The target is a protease inhibitor I9 family protein from Sporosarcina.

Target sequence: MKPRITIGSEVDIHTLEFVQVIIEFSTPPAHILMRTSQNISVEEGNERVQKSYEDFQKELSILLKEEGYSYTILHRYTASLNGVAMELQGIAIQQLLSSQVIQGIYPNREMRIPEKPLM

Starting antibody Fv, numbered sequentially along each chain: VH: EVQLVESGGGLVQPGGSLKLSCAASGFTFSSHGMNWVRQAPGKGLEWVARILIKSNSYDTYYADSVKDRFTISRDDSKNTAYLQMNNLKTEDTAVYYCARRVVSGRSWTIYWGQGTLVTVSS VL: QTVVTQEPSLTVSPGGTVTLTCGSSTGDARPLYMLNWVQQKPGQAPRGLIGSARYRISGTPARFSGSLLGGKAALTLSGVQPEDEAEYYCLLPEPRGLVFGGGTKLTVL

Predicted complex (target, then binder):
Amino acid sequence: MKPRITIGSEVDIHTLEFVQVIIEFSTPPAHILMRTSQNISVEEGNERVQKSYEDFQKELSILLKEEGYSYTILHRYTASLNGVAMELQGIAIQQLLSSQVIQGIYPNREMRIPEKPLM
Amino acid sequence: EVQLVESGGGLVQPGGSLKLSCAASGFTFSSHGMNWVRQAPGKGLEWVARILIKSNSYDTYYADSVKDRFTISRDDSKNTAYLQMNNLKTEDTAVYYCARRVVSGRSWTIYWGQGTLVTVSS
Amino acid sequence: QTVVTQEPSLTVSPGGTVTLTCGSSTGDARPLYMLNWVQQKPGQAPRGLIGSARYRISGTPARFSGSLLGGKAALTLSGVQPEDEAEYYCLLPEPRGLVFGGGTKLTVL
């Protein structure tokens, strides 16, 4: 059974307007993986982070693109969190509630965006 | 106007095969995934199969009850989806609908065809 | 694996009010935001009534309303008419396909 996705209370999933959100993935950043998992190398951590992004992109294609919803990835984060900033209609966020990759969805004003993501 | 027209149903003996077609019009067929849904006489609706669009590699998914016996396919140049049904069993007797999910205002809906009857009987 | 559970049958008098429910086996109520309700009368293809839990699909009479209550999706009919006698299905979209509830047979007596 997958964990519930956390949705920030300020995220409007009923609006037709486009909103900007921060999507946090269930896979943590590599430095957290190395600190919380025994014997994870930098390379293994980075591989897990990259895999999570690829899985997320596939999920977006199935949950949003296949169903006719538009979205834009604005920025990718790999340092303080593993996730993205993205823009989409509020109602499209409801499609993401069945995601296996996403841990949380928050307004794009709750987090400080790292200036230079590692990639 | 959006239309989905199923064909190819009929009477077949157990162990036999049929191929259903779903001719689509009134929308950009290649931009939408397609589904087959069936309903046995006196029973509820049961999802059967889904095929995704080209950008998702035309990936397919099946209900456990039909896996390895049924194959969903599509031909985007003909605006047509297909359901190849092999090794048919009496429990496959049903009206078969093709169906398309579509965004509708603040929600979504299903466009349904009128269905085609498949009867599997000796 | 997701199972959607509905009442097998319900009865209501003309002019009455009845509420049909759908619950998900996962216990997670969030996917129910995408739950649709369809109506099917004998000999007809299914017809969409309510989309995304609460929004009437074009042509749905105002006496039908959808909501999320107590971790379930609910379809409420107020002022039920004889022509509302039908089978009502809920359905959830999932990445791999669609999941239908078992259906509720609504009898209007």

Every structure and binding effect described here is computed rather than measured.

## Variant 1

Q: If heavy-chain Gly33 were changed to Asp, would predicted binding suffer?

A: Yes, severely, so the starting sequence remains the working design. In CDR-H1, the Gly33 backbone hydrogen-bonds to target Glu66. With Asp, no reliable binding arrangement emerges, possibly because an acid beside that glutamate brings repulsion and crowding.

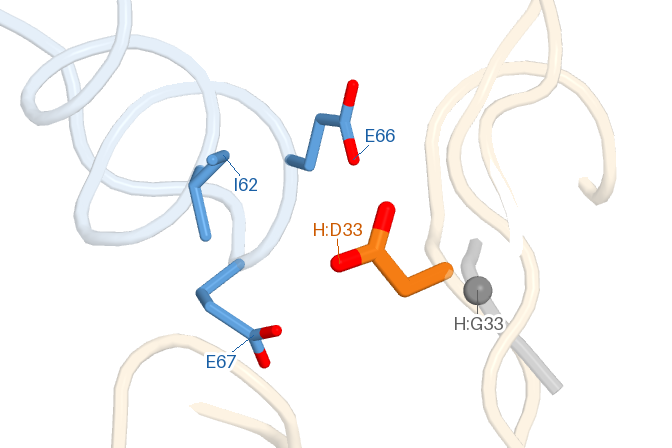
Heavy-chain Gly33 to Asp, with the old residue gray, the new one orange, and target Ile62, Glu66 and Glu67 blue. Throughout, dashed lines are the polar contacts of just the one model drawn; the text counts only contacts that most of the models share.

## Variant 2

Q: Does changing heavy-chain Gly33 to Tyr enhance predicted affinity over the working design?

A: No, it is greatly diminished, and Gly33 stays. The antibody again cannot be placed with confidence. Since uncharged Tyr also fails, the likely shared problem is too little room where the backbone meets target Glu66.

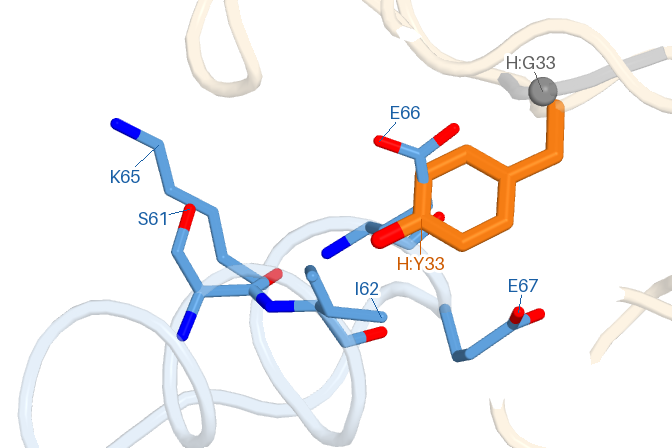
Heavy-chain Gly33 to Tyr, overlaid on the earlier pose, with target Ile62, Lys65 and Glu66.

## Variant 3

Q: How is the heavy-chain Asn56 to Ile variant expected to bind compared with the working design?

A: Far more weakly, so Asn56 is retained. This CDR-H2 amide hydrogen-bonds to target Ser61 and Glu66. An Ile side chain can form neither bond, which may explain why no convincing complex is found.

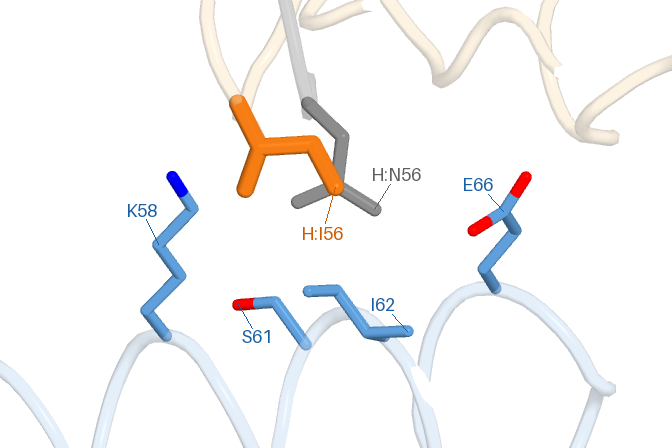
Heavy-chain Asn56 to Ile, with target Ser61 and Glu66.

## Variant 4

Q: Is the heavy-chain Arg101 to Lys variant predicted to bind more tightly than the working design?

A: No, much less tightly, and it is set aside. Arg101 in CDR-H3 rests against target Glu67, forms a salt bridge with it and hydrogen-bonds to target Gln95. Lys leaves the pose uncertain, suggesting that charge alone cannot replace arginine's reach and broad hydrogen-bonding tip.

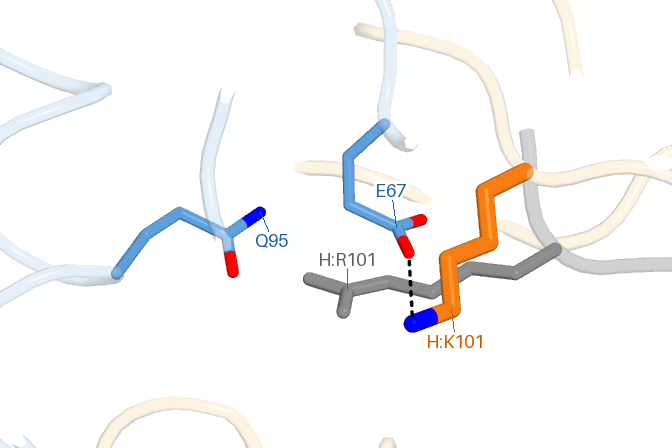
Heavy-chain Arg101 to Lys, with target Glu67 and Gln95.

## Variant 5

Q: If heavy-chain Arg101 were changed to Val, would modelled binding suffer?

A: Yes, badly, so Arg101 stays. No dependable structure results. Short, nonpolar Val presumably cannot replace the polar links to target Glu67 and Gln95.

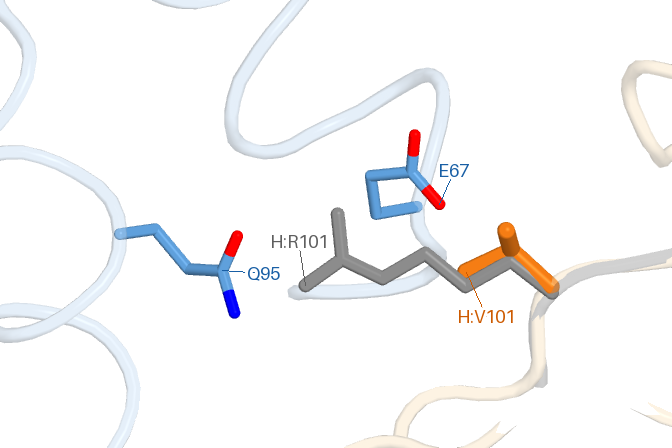
Heavy-chain Arg101 to Val, overlaid on the earlier pose, with target Glu67 and Gln95.

## Variant 6

Q: Does changing heavy-chain Ile53 to Ser enhance computed affinity?

A: Yes, and Ser53 joins the working design. Both residues bond to target Glu66 through the CDR-H2 backbone, but where Ile leans against the glutamate, Ser adds another hydrogen bond. A hydroxyl probably suits that carboxylate better than a hydrocarbon does. The gain comes even though light-chain Tyr33 and Met34 lose contact with target Leu97 and Gln95, respectively.

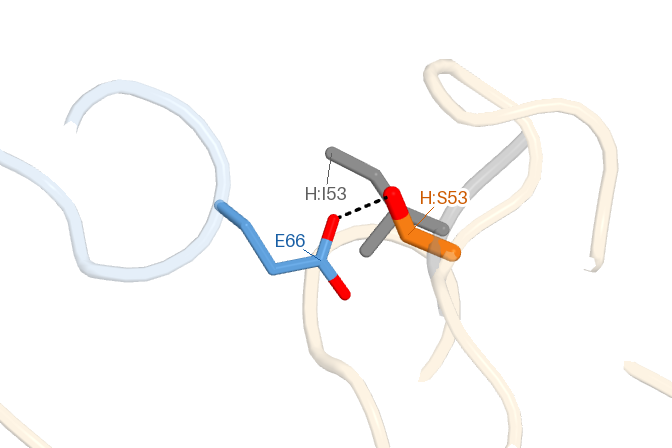
Heavy-chain Ile53 to Ser, with target Glu66.

## Variant 7

Q: Describe the predicted binding of the light-chain Ala29 to Val variant relative to the working design.

A: It is about the same, and Ala29 stays. Neither residue makes lasting contact with the target from this CDR-L1 position. Light-chain Met34 regains target Gln95, without evident benefit.

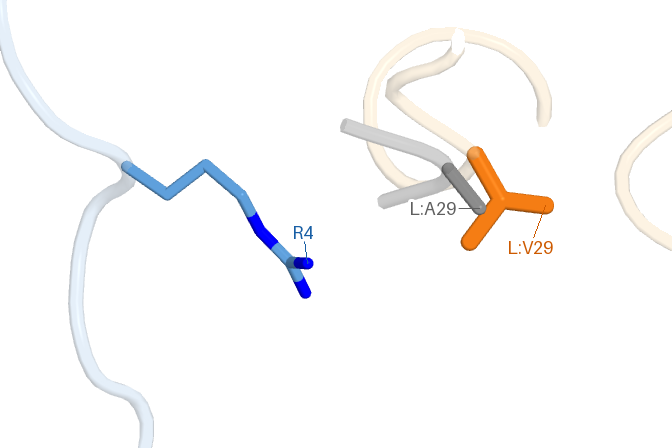
Light-chain Ala29 to Val, with target Arg4.

## Variant 8

Q: Is the light-chain Met34 to Leu variant expected to bind more tightly than the working design?

A: Yes, more tightly, and Leu34 is carried forward. In CDR-L1, Met touches only target Gln94, whereas Leu lies against Gln95 too. The branched, less flexible side chain may fit this helix better. Meanwhile, heavy-chain Asp59 loses its salt bridge to target Lys58.

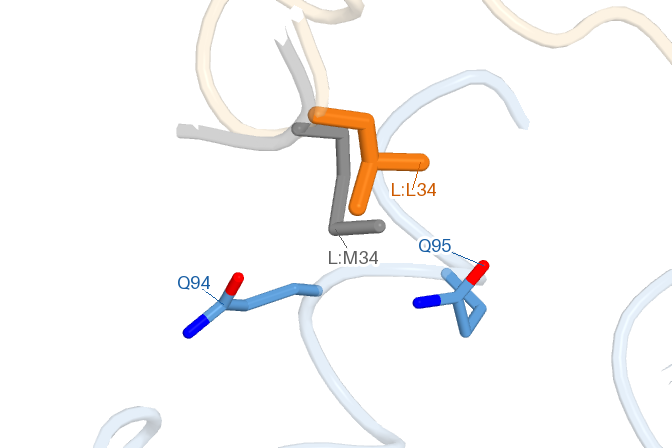
Light-chain Met34 to Leu, with target Gln94 and Gln95.

## Variant 9

Q: If light-chain Asp28 were changed to Leu, would predicted binding suffer?

A: Yes, it would, so Asp28 remains. Neither residue at this CDR-L1 site engages the target consistently here, so the contacts do not explain the loss.

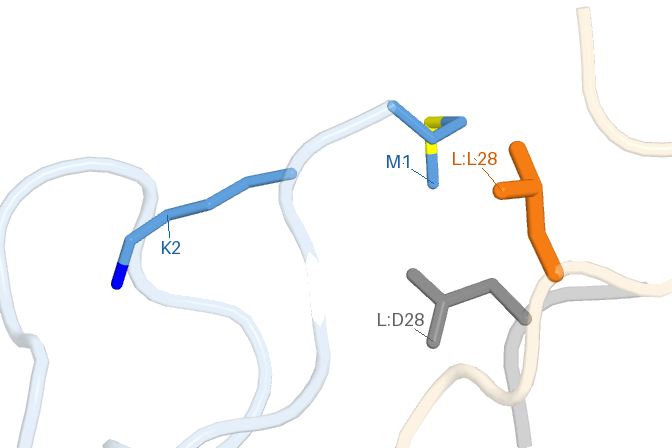
Light-chain Asp28 to Leu, with target Met1 and Lys2.

## Variant 10

Q: Does the heavy-chain Arg101 to His variant show enhanced modelled affinity?

A: No, it is sharply diminished, and the change is dropped. In the working design, Arg101 lies against target Glu67 and hydrogen-bonds to target Gln95. His touches and hydrogen-bonds to Glu67 but loses Gln95, while heavy-chain Asp59 recovers its salt bridge to target Lys58. Being shorter and mostly neutral, His is probably a poorer partner for this acidic site.

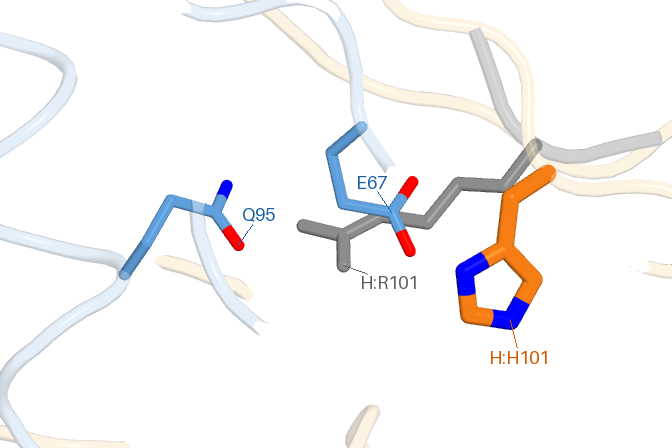
Heavy-chain Arg101 to His, with target Glu67 and Gln95.

## Variant 11

Q: How is the light-chain Pro95 to Asn variant predicted to bind compared with the working design?

A: About equally well, so Pro95 stays. In CDR-L3, nonpolar contact with target Leu63 gives way to a hydrogen bond with target Ser98, and light-chain Asp28 now touches target Pro3. The exchanges appear to balance.

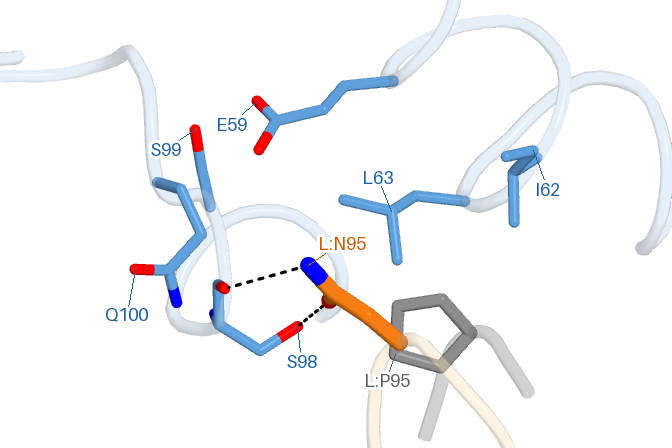
Light-chain Pro95 to Asn, with target Leu63 and Ser98.

## Variant 12

Q: Is the heavy-chain Arg101 to Tyr variant computed to bind more tightly than the working design?

A: No, far less tightly, and Arg101 is kept. The complex is too uncertain to interpret, but a bulky, neutral ring seems ill suited to arginine's place beside target Glu67 and Gln95.

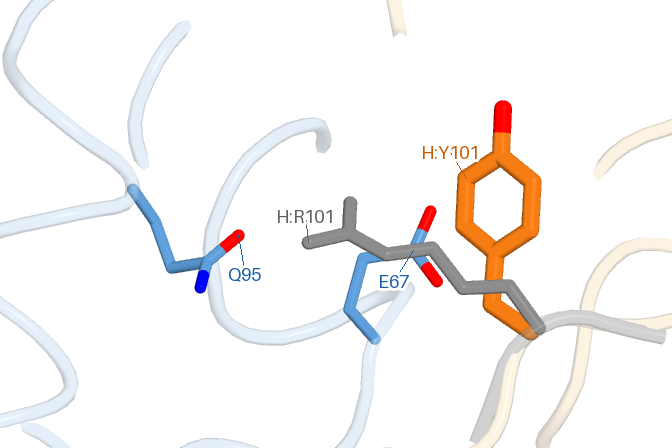
Heavy-chain Arg101 to Tyr, overlaid on the earlier pose, with target Glu67 and Gln95.

## Variant 13

Q: If light-chain Tyr33 were changed to Gln, would predicted binding suffer?

A: No, it would hold roughly steady, leaving the working design unchanged. The CDR-L1 ring rests on target Ile13 and Leu97, whereas Gln only grazes target Ile13, His14 and Gln94. A new salt bridge between light-chain Asp28 and target Arg4 may offset the lost packing.

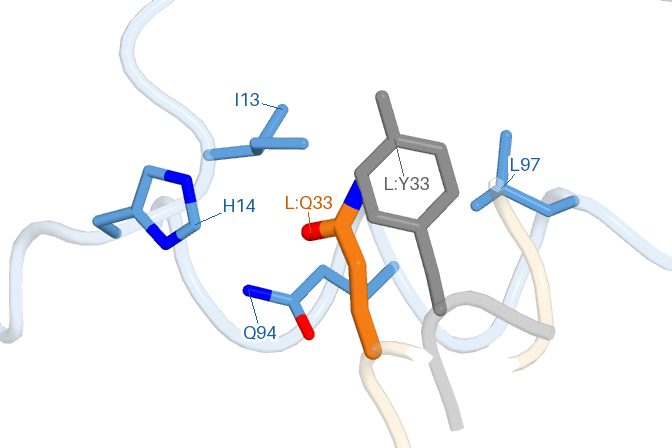
Light-chain Tyr33 to Gln, with target Ile13, His14, Gln94 and Leu97.

## Variant 14

Q: Does changing light-chain Pro31 to Leu enhance predicted affinity?

A: Yes, and Leu31 enters the working design. Pro has no persistent target contact, but Leu reaches from CDR-L1 to target Leu97 and Ser98. Light-chain Asp28 also gains a salt bridge to target Arg4. Covering the nonpolar Leu97 plausibly helps, and replacing rigid proline may let the loop adjust.

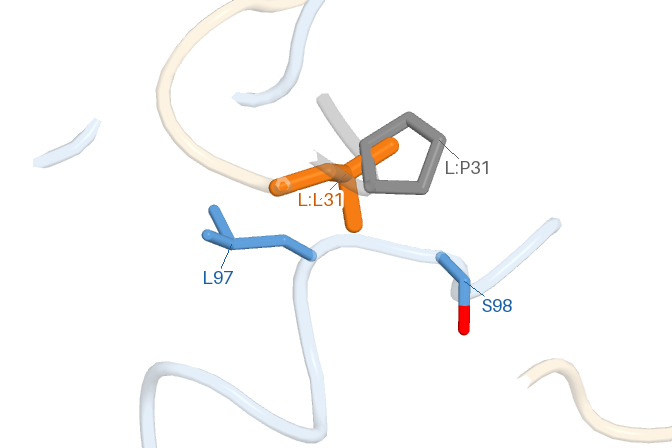
Light-chain Pro31 to Leu, with target Leu97 and Ser98.

## Variant 15

Q: Describe the expected binding of the heavy-chain Arg101 to Gly variant relative to the working design.

A: It is weaker, so Arg101 stays. Arginine's packing and salt bridge with target Glu67 dwindle to a glancing contact. Heavy-chain Trp108 gains a hydrogen bond to Glu67, perhaps softening the loss, though the steeper drops at this position arise in different working designs.

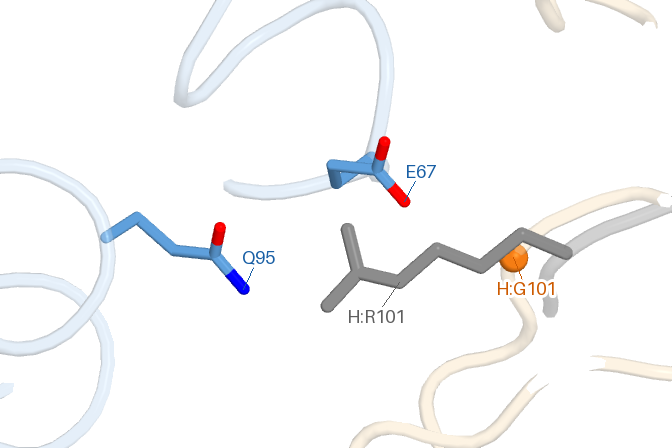
Heavy-chain Arg101 to Gly, with target Glu67 and Gln95.

## What the predictions favor

The best design combines heavy-chain Ile53 to Ser with light-chain Met34 to Leu and Pro31 to Leu. It is predicted to bind far better than the start, with a confidently modelled interface.

Final sequence: VH: EVQLVESGGGLVQPGGSLKLSCAASGFTFSSHGMNWVRQAPGKGLEWVARILSKSNSYDTYYADSVKDRFTISRDDSKNTAYLQMNNLKTEDTAVYYCARRVVSGRSWTIYWGQGTLVTVSS VL: QTVVTQEPSLTVSPGGTVTLTCGSSTGDARLLYLLNWVQQKPGQAPRGLIGSARYRISGTPARFSGSLLGGKAALTLSGVQPEDEAEYYCLLPEPRGLVFGGGTKLTVL

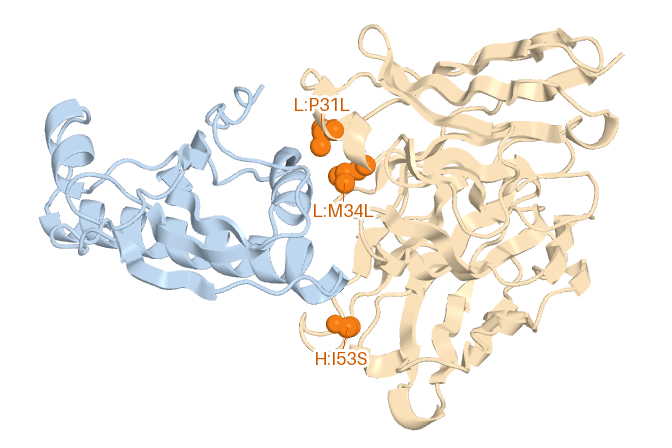
The final complex, with the target pale blue, the binder pale orange and the changed side chains as orange spheres.

The predictions favor a heavy chain that meets target Glu66 and Glu67 with closely fitted polar groups: the bare backbone of Gly33, hydrogen-bonding Ser53 and Asn56, and long, positive Arg101. Heavy-chain Arg50, never varied, also forms a salt bridge with Glu67.

On the light chain, they favor leucines at 31 and 34 against the target helix spanning Gln94 to Ser98, and Asp28, which pairs with target Arg4 in the final complex. Light-chain positions 29, 33 and 95 each tolerate the one alternative tried.

They argue against adding bulk at heavy-chain 33, putting nonpolar side chains at heavy-chain 53 or 56 or light-chain 28, and replacing heavy-chain Arg101, even with Lys.